Mutating a minibinder on the basic face of an RNA-binding protein

The surface at stake is a mixed one: basic side chains from the target's helices surround a greasy patch on a strand, with loops at the edges. It belongs to an RNA-binding protein from Gammaproteobacteria, and the sequence used here may be just one domain of it. The binder is an 84-residue minibinder.

Target sequence: MLDKKQKRHLKARAHPLRPVVLTGQLGLTEAVLAEIDRALTAHELIKVRINAEDRQARREMAQQICDRLDAELVQILGHVATLYRENPEE

Starting binder sequence: MKITEEQWNLLIEYIEEGFKIASKYFDDEDYEIFLDAKNSGDPVLVLGVLRAMYYTLEGVPYDPEIAEILKKAKKLLEEIEAQN

Here is the predicted structure of the unmutated complex.
């Protein structure tokens, strides 16, 4: 669980990022989850654009993504969710 | 990161304009995130707000007022990126 100071730091790191994955009309499919998983593995800190009708639906989808992929939700602003998952070093 | 006072004022202006023109895509929680960033005085956080707004609005149906704010926002963001 990220605390407030950690979230502020991650928001600062995330500011220049473009969303790497977009959810479509079908919502959170297994294919979309696989893309997000690969992006988190490659970058650890990513943005995802969530195409859902209202904020509660967007928040629920973002939380489902984080639960499924063991990621942390840093922020949702508009349709953009910032996600973080630290990769272990070999 | 360093930005000029003029750039700071434009960031605030463009974010406020975006909330006004495209109000149906944002809510009170989004505005509170902006206020927190603005009150922090940290240009990196305010830049993050404008970028999230940009990517949100980039994906909505075309509207000439939204297109104009996206054009202005992109120019300002590119200017700040180039100097930092």

In the starting model, the binder's helix 2 and the loop before it face the target's Arg55 and Leu77. Asp27, Glu29 and Asp30 pair with Arg55, while Phe26, Ile33 and Val49 pack against Leu77. Helix 3 covers the rest: Val44 and Leu45 lie over the target's Arg8, Lys11, Ala12 and His15, and Tyr55 and Thr56 reach the strand and loops around Arg49, Pro19 and His79.

Every structure and every outcome below is a computer prediction based on modelled interfaces; none has been measured in the lab. Each mutant is compared with the working design, meaning the best one so far, and replaces it only when it is predicted to do better.

1. What happens when the binder's Asp30, on helix 2, becomes Tyr? The substitution Asp30 to Tyr is computed to be strongly unfavorable, so the working design stays as it was. Asp30 forms a salt bridge with the target's Arg55, packs against Leu77 and hydrogen-bonds to the backbone of Gly78. With Tyr, the model no longer places the binder reliably. Tyr is bulky and brings no negative charge for Arg55, which probably matters here.

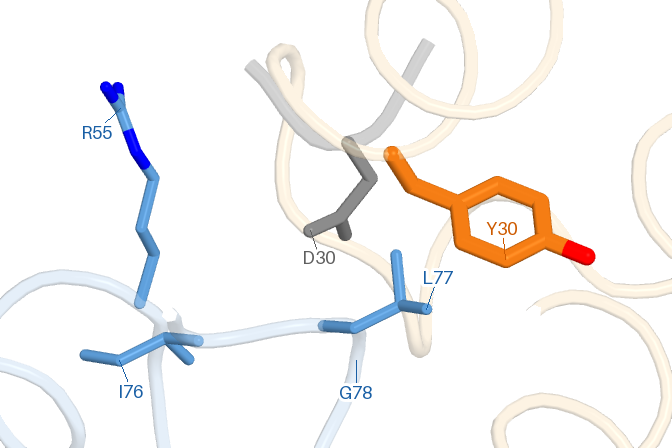
Asp30 to Tyr in close-up, with the old side chain in gray, the new one in orange and the target's Arg55, Ile76, Leu77 and Gly78 in blue. Each close-up shows one of several predicted models, with close polar atoms joined by dashes; the description keeps to bonds found in a majority of the models.

2. How does the interface respond to a charge at Ile33, one turn further along helix 2? Ile33 to Arg is computed to be unfavorable, and the working design is kept. Ile33 packs on the target's Gln75 and Leu77. Arg33 instead sits close to Lys11, another positive side chain. Repulsion between like charges, along with the loss of a greasy contact, is a likely reason.

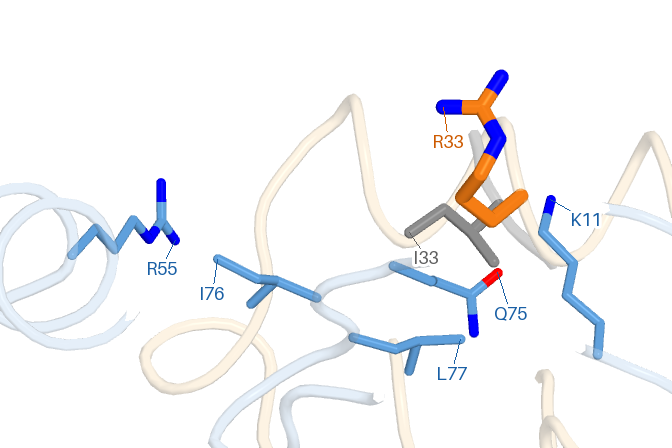
Ile33 to Arg beside the target's Lys11, Arg55, Gln75, Ile76 and Leu77.

3. Does helix 2 accept a proline at position 29? Computed to be strongly unfavorable, Glu29 to Pro is not carried forward. Glu29 packs on the target's Arg55 and forms a salt bridge with it; the Pro29 mutant has no trustworthy placement on the target. Proline carries no charge and tends to disrupt helices, so either effect could contribute.

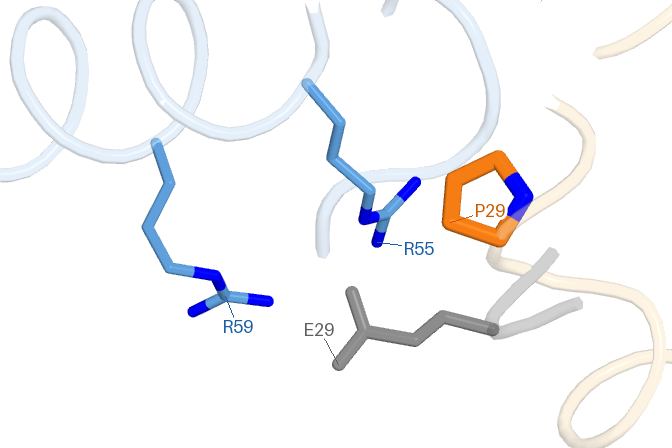
Glu29 to Pro near the target's Arg55 and Arg59, with the mutant laid onto the earlier design's pose.

4. What if Glu29 becomes Ser while Leu45, on helix 3, becomes Trp? The pair is computed to be unfavorable, and neither substitution is kept. Ser29 makes no lasting contact with the target, where Glu29 had paired with Arg55. Trp45 trades Leu45's packing on Arg8 and Lys11 for packing on Ala12 and His15. Elsewhere, Asp27 and Asp30 lose their salt bridges with Arg55, although Glu81 gains one with Arg18. Lost charge pairing probably contributes, but the two substitutions cannot be separated.

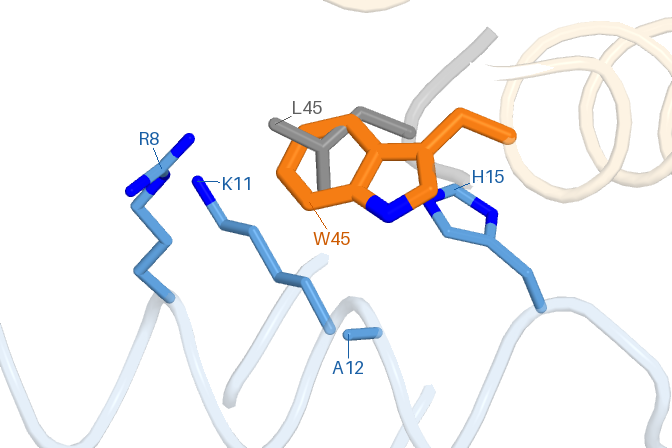
Leu45 to Trp, shown with the target's Arg8, Lys11, Ala12 and His15.

5. What does a larger side chain do at Ala52, in the middle of helix 3? Ala52 to Leu is computed to be favorable, and it joins the working design. Ala52 packs only on the target's Leu77, whereas Leu52 packs on Lys47, Leu77 and Val80. The binder's Arg51 also gains contacts with His15, and the backbone of Gly59 now hydrogen-bonds to Arg49. The likeliest reason is simply that more greasy surface is buried against Leu77 and Val80.

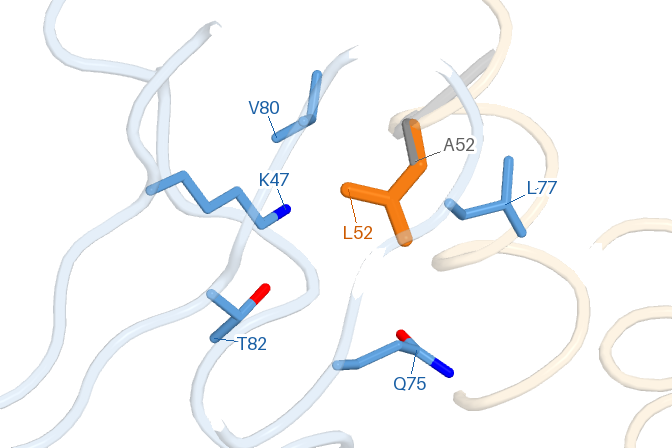
Ala52 to Leu against the target's Lys47, Gln75, Leu77, Val80 and Thr82.

6. With Leu52 in place, how does Asp30 to Met fare? It is computed to be strongly unfavorable, and the working design does not change. In the current model, Asp30 packs on the target's Leu77 and hydrogen-bonds to the backbone of Gly78. Met30 leaves the binder without a dependable pose. Met is greasy enough for Leu77, but it cannot supply the acid's charge or polar contact.

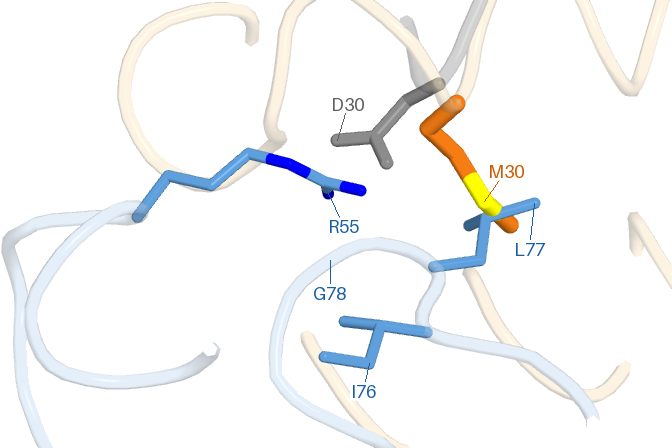
Asp30 to Met near the target's Arg55, Ile76, Leu77 and Gly78, with the mutant laid onto the earlier design's pose.

7. And if position 30 keeps its negative charge, as Glu? Asp30 to Glu, too, is computed to be strongly unfavorable and is set aside. The contacts with the target's Leu77 and the backbone of Gly78 are again replaced by a model that settles on no clear placement. Since the charge is unchanged, the longer side chain is the likely problem, which suggests that size matters here as well as charge.

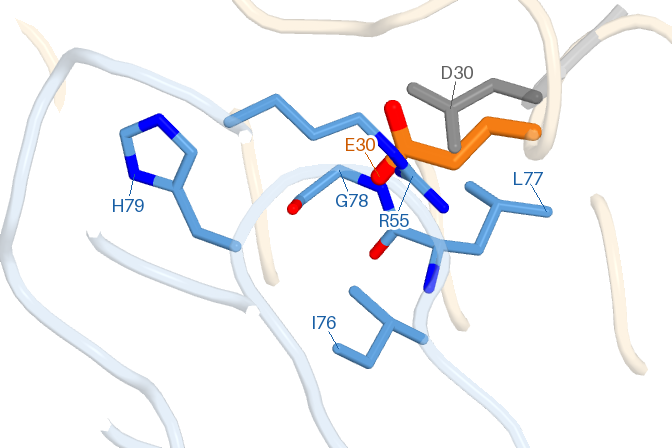
Asp30 to Glu near the target's Arg55, Ile76, Leu77, Gly78 and His79, with the mutant laid onto the earlier design's pose.

8. What does shortening Glu29 to Asp do? This mutant is computed to be unfavorable, so Glu29 stays. Its contacts would suggest otherwise: Glu29 now makes only slight contact with the target's Arg59, while Asp29 forms a salt bridge with it, and the binder's Arg51 gains a hydrogen bond to the backbone of His15. The contacts do not explain this result.

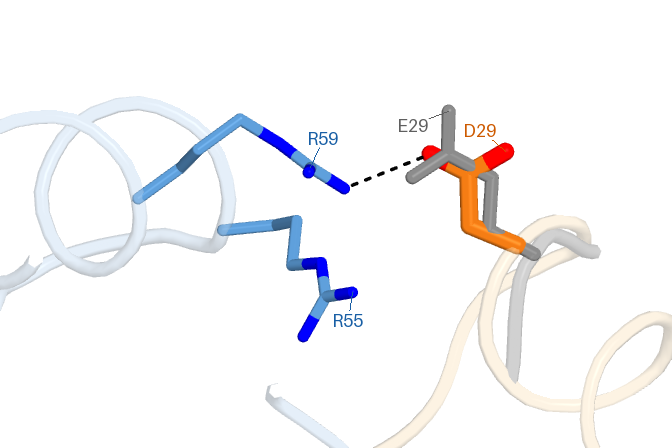
Glu29 to Asp near the target's Arg55 and Arg59.

9. How do Asp27 to Glu, in the loop before helix 2, and Leu45 to Arg fare together? Together they are computed to be unfavorable, and both are dropped. Glu27 still packs on the target's Arg55 but loses Asp27's salt bridge. Arg45 only grazes His15, where Leu45 had packed on Lys11. Val44 and Arg51 also lose contacts with Ala12 and His15. A positive side chain is a poor match for this basic surface, though the share owed to each substitution is unknown.

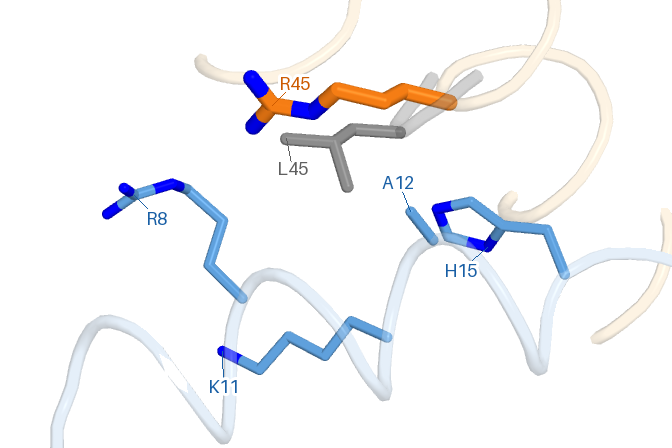
Leu45 to Arg beside the target's Arg8, Lys11, Ala12 and His15.

10. What about swapping Leu45 for its isomer, Ile? Leu45 to Ile is computed to be close to neutral, and the working design keeps Leu. Leu45 packs on the target's Lys11; Ile45 does the same and adds Ala12. The two side chains match in size and greasiness, which fits the small difference.

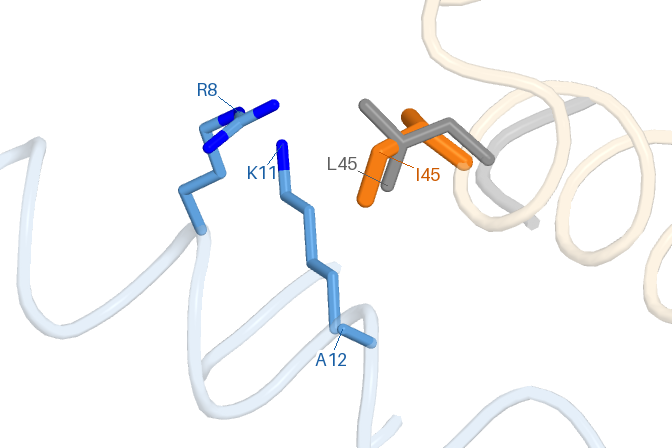
Leu45 to Ile over the target's Arg8, Lys11 and Ala12.

11. Can Val49, on the inner face of helix 3, be exchanged for Met? The exchange is computed to be strongly unfavorable and goes no further. Val49 packs on the target's Leu77, but with Met49 the predicted placement becomes unreliable. Both residues are greasy, so the longer Met side chain may simply not fit in the space that Val fills.

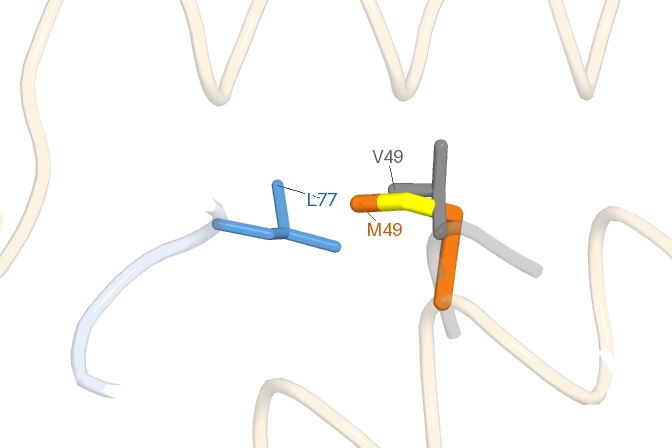
Val49 to Met facing the target's Leu77.

12. What follows from changing two helix 3 residues at once, Leu45 to Ala and Arg51 to Leu? The double mutant is computed to be unfavorable, leaving the working design intact. Ala45 has no lasting contact with the target, whereas Leu45 packs on Lys11. Arg51 packs on His15 and Pro16 and hydrogen-bonds to His15; Leu51 packs on Lys47 instead. Ala is small and Leu cannot form side-chain hydrogen bonds, so both losses make sense, but their separate costs are not resolved.

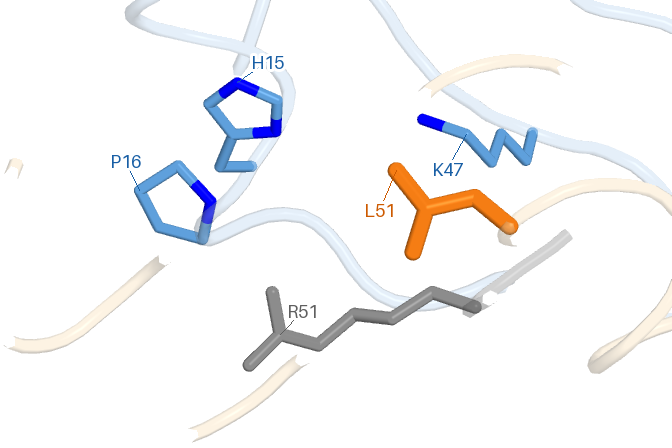
Arg51 to Leu near the target's His15, Pro16 and Lys47.

13. What if Gln replaces both Glu29 on helix 2 and Tyr55 on helix 3? This pair is computed to be favorable, and both substitutions enter the working design. Gln29 packs on the target's Arg59 and hydrogen-bonds to it, where Glu29 barely made contact. Tyr55 packs on Arg18 and Pro19; Gln55 keeps Pro19 and adds hydrogen bonds to Lys47 and to the backbone of Leu17. The backbone hydrogen bond from position 55 to Arg49 survives. Asp42 also gains a salt bridge with Arg8, while Arg51 loses some contacts. The added hydrogen bonds may help, but the credit cannot be divided between the two.

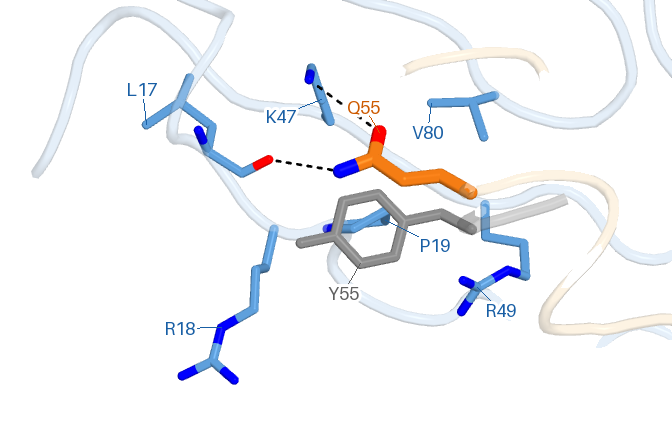
Tyr55 to Gln near the target's Leu17, Arg18, Pro19, Lys47, Arg49 and Val80.

14. How does an aromatic residue do at position 51? Arg51 to Tyr is computed to be favorable and becomes part of the working design. Arg51 packs on the target's His15 and hydrogen-bonds to its backbone. Tyr51 gives up that hydrogen bond but still packs on His15, and a salt bridge between Asp30 and Arg59 disappears from the model. Contact between two aromatic rings is a plausible source of the gain.

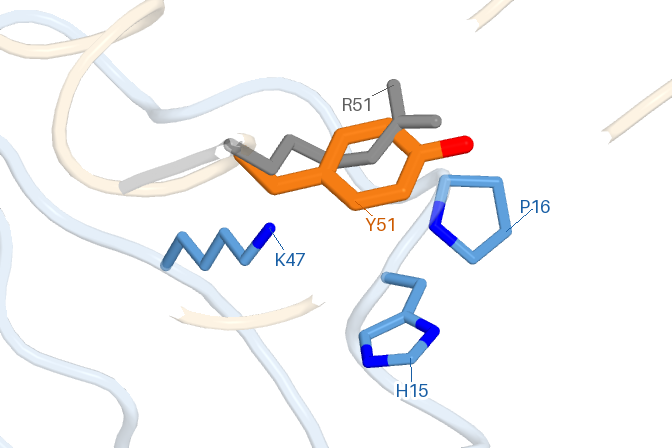
Arg51 to Tyr near the target's His15, Pro16 and Lys47.

15. Does it matter if Tyr54, also on helix 3, becomes Asp? This mutant is computed to be nearly neutral, and Tyr54 is retained. Neither Tyr54 nor Asp54 has a lasting contact with the target, which probably explains why so little changes.

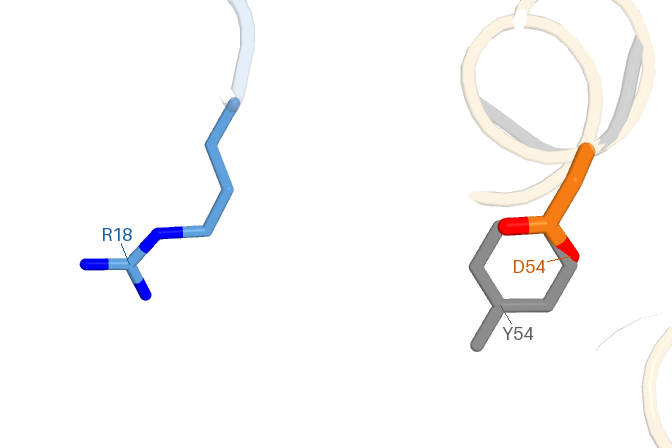
Tyr54 to Asp, shown with the target's Arg18.

16. What remains when Asp27 is cut back to Ala? Asp27 to Ala is computed to be strongly unfavorable, so Asp27 stays. It packs on the target's Arg55 and forms a salt bridge with it. Ala27 can do neither to the same extent, being small and uncharged, and the mutant has no convincing pose. Losing the charge is the likely cause.

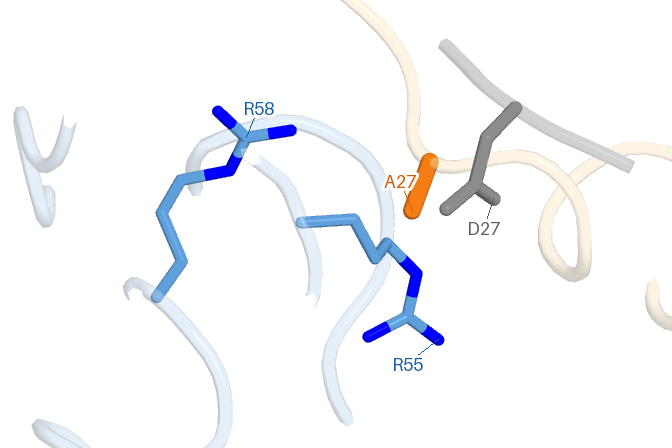
Asp27 to Ala near the target's Arg55 and Arg58, with the mutant laid onto the earlier design's pose.

17. In the updated design, how does Trp do at position 30? Asp30 to Trp is computed to be strongly unfavorable, and the working design is untouched. Asp30 once more has its salt bridge with the target's Arg55, its packing on Leu77 and its hydrogen bond to the backbone of Gly78. With Trp30, no placement is predicted with confidence. Trp is far larger and uncharged, so it probably cannot stand in for Asp.

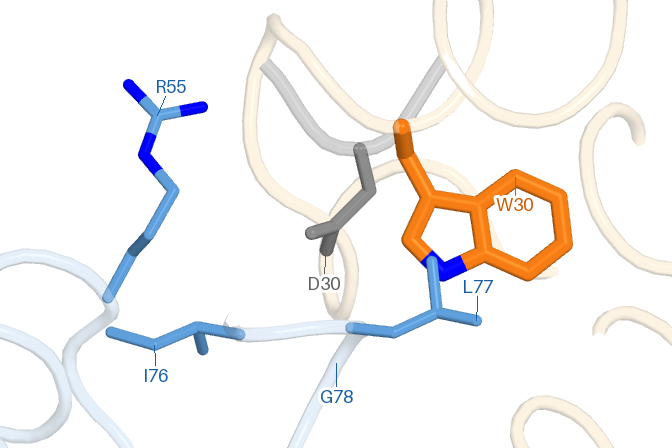
Asp30 to Trp near the target's Arg55, Ile76, Leu77 and Gly78.

18. And what if Val44 becomes Leu while Val49 becomes Asn? The pair is computed to be strongly unfavorable and is not adopted. Leu44 still packs on the target's Ala12 and His15, and keeps the backbone hydrogen bond to His15, but loses Arg8. Asn49 hardly reaches Leu77, which Val49 packs against. A polar side chain facing a greasy one is a likely weakness, though the pair does not show which substitution costs more.

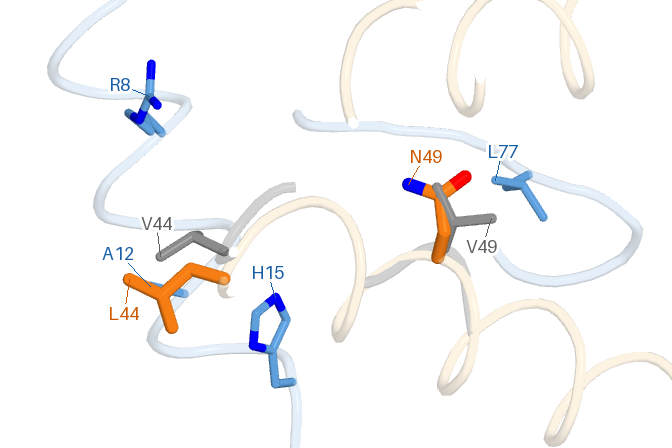
Val44 to Leu and Val49 to Asn, with the target's Arg8, Ala12, His15 and Leu77.

The overall best is therefore the design reached with Arg51 to Tyr. It carries four substitutions: Glu29 to Gln, Arg51 to Tyr, Ala52 to Leu and Tyr55 to Gln. Compared with the starting design, it is computed to be strongly favorable, and its interface is predicted with confidence.

Final binder sequence: MKITEEQWNLLIEYIEEGFKIASKYFDDQDYEIFLDAKNSGDPVLVLGVLYLMYQTLEGVPYDPEIAEILKKAKKLLEEIEAQN

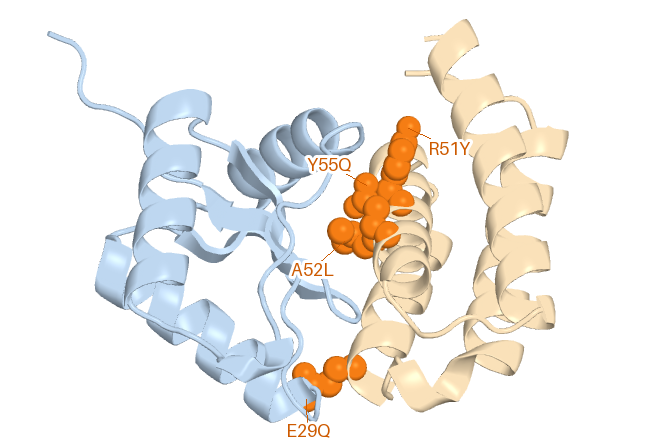
The whole final complex, with the target in pale blue, the binder in pale orange and the side chains that differ from the start as orange spheres.

What does this target want from a binder? Around its Arg55, the predictions favor short acids. Asp30 is the strictest position, since Tyr, Met, Trp and even Glu are all strongly unfavorable there. Asp27 also looks essential: Ala fails alone, while Glu was tried only alongside another change.

Around the target's Leu77, they favor greasy side chains of the right size: Ile at 33, Val at 49 and Leu at 52, where filling space beyond Ala helps. Met at 49 is too much of a change, and Asn there fared badly in a pair. Val44 keeps useful contacts with Arg8, Ala12 and His15, but its own importance remains untested.

Over Lys11, position 45 suits Leu or Ile about equally. Trp, Arg and Ala did poorly there, though always with a second substitution. Facing His15, position 51 favors Tyr. Gln at 29 and 55 is favored as a pair, offering hydrogen bonds to Arg59, Lys47 and the backbone of Leu17; at 29, Pro and Asp are each unfavorable alone. Position 54, away from the contacts, tolerates change.

The things to avoid, according to these predictions, are positive charge near Lys11, loss of the acids facing Arg55, and side chains that are polar or poorly sized against Leu77.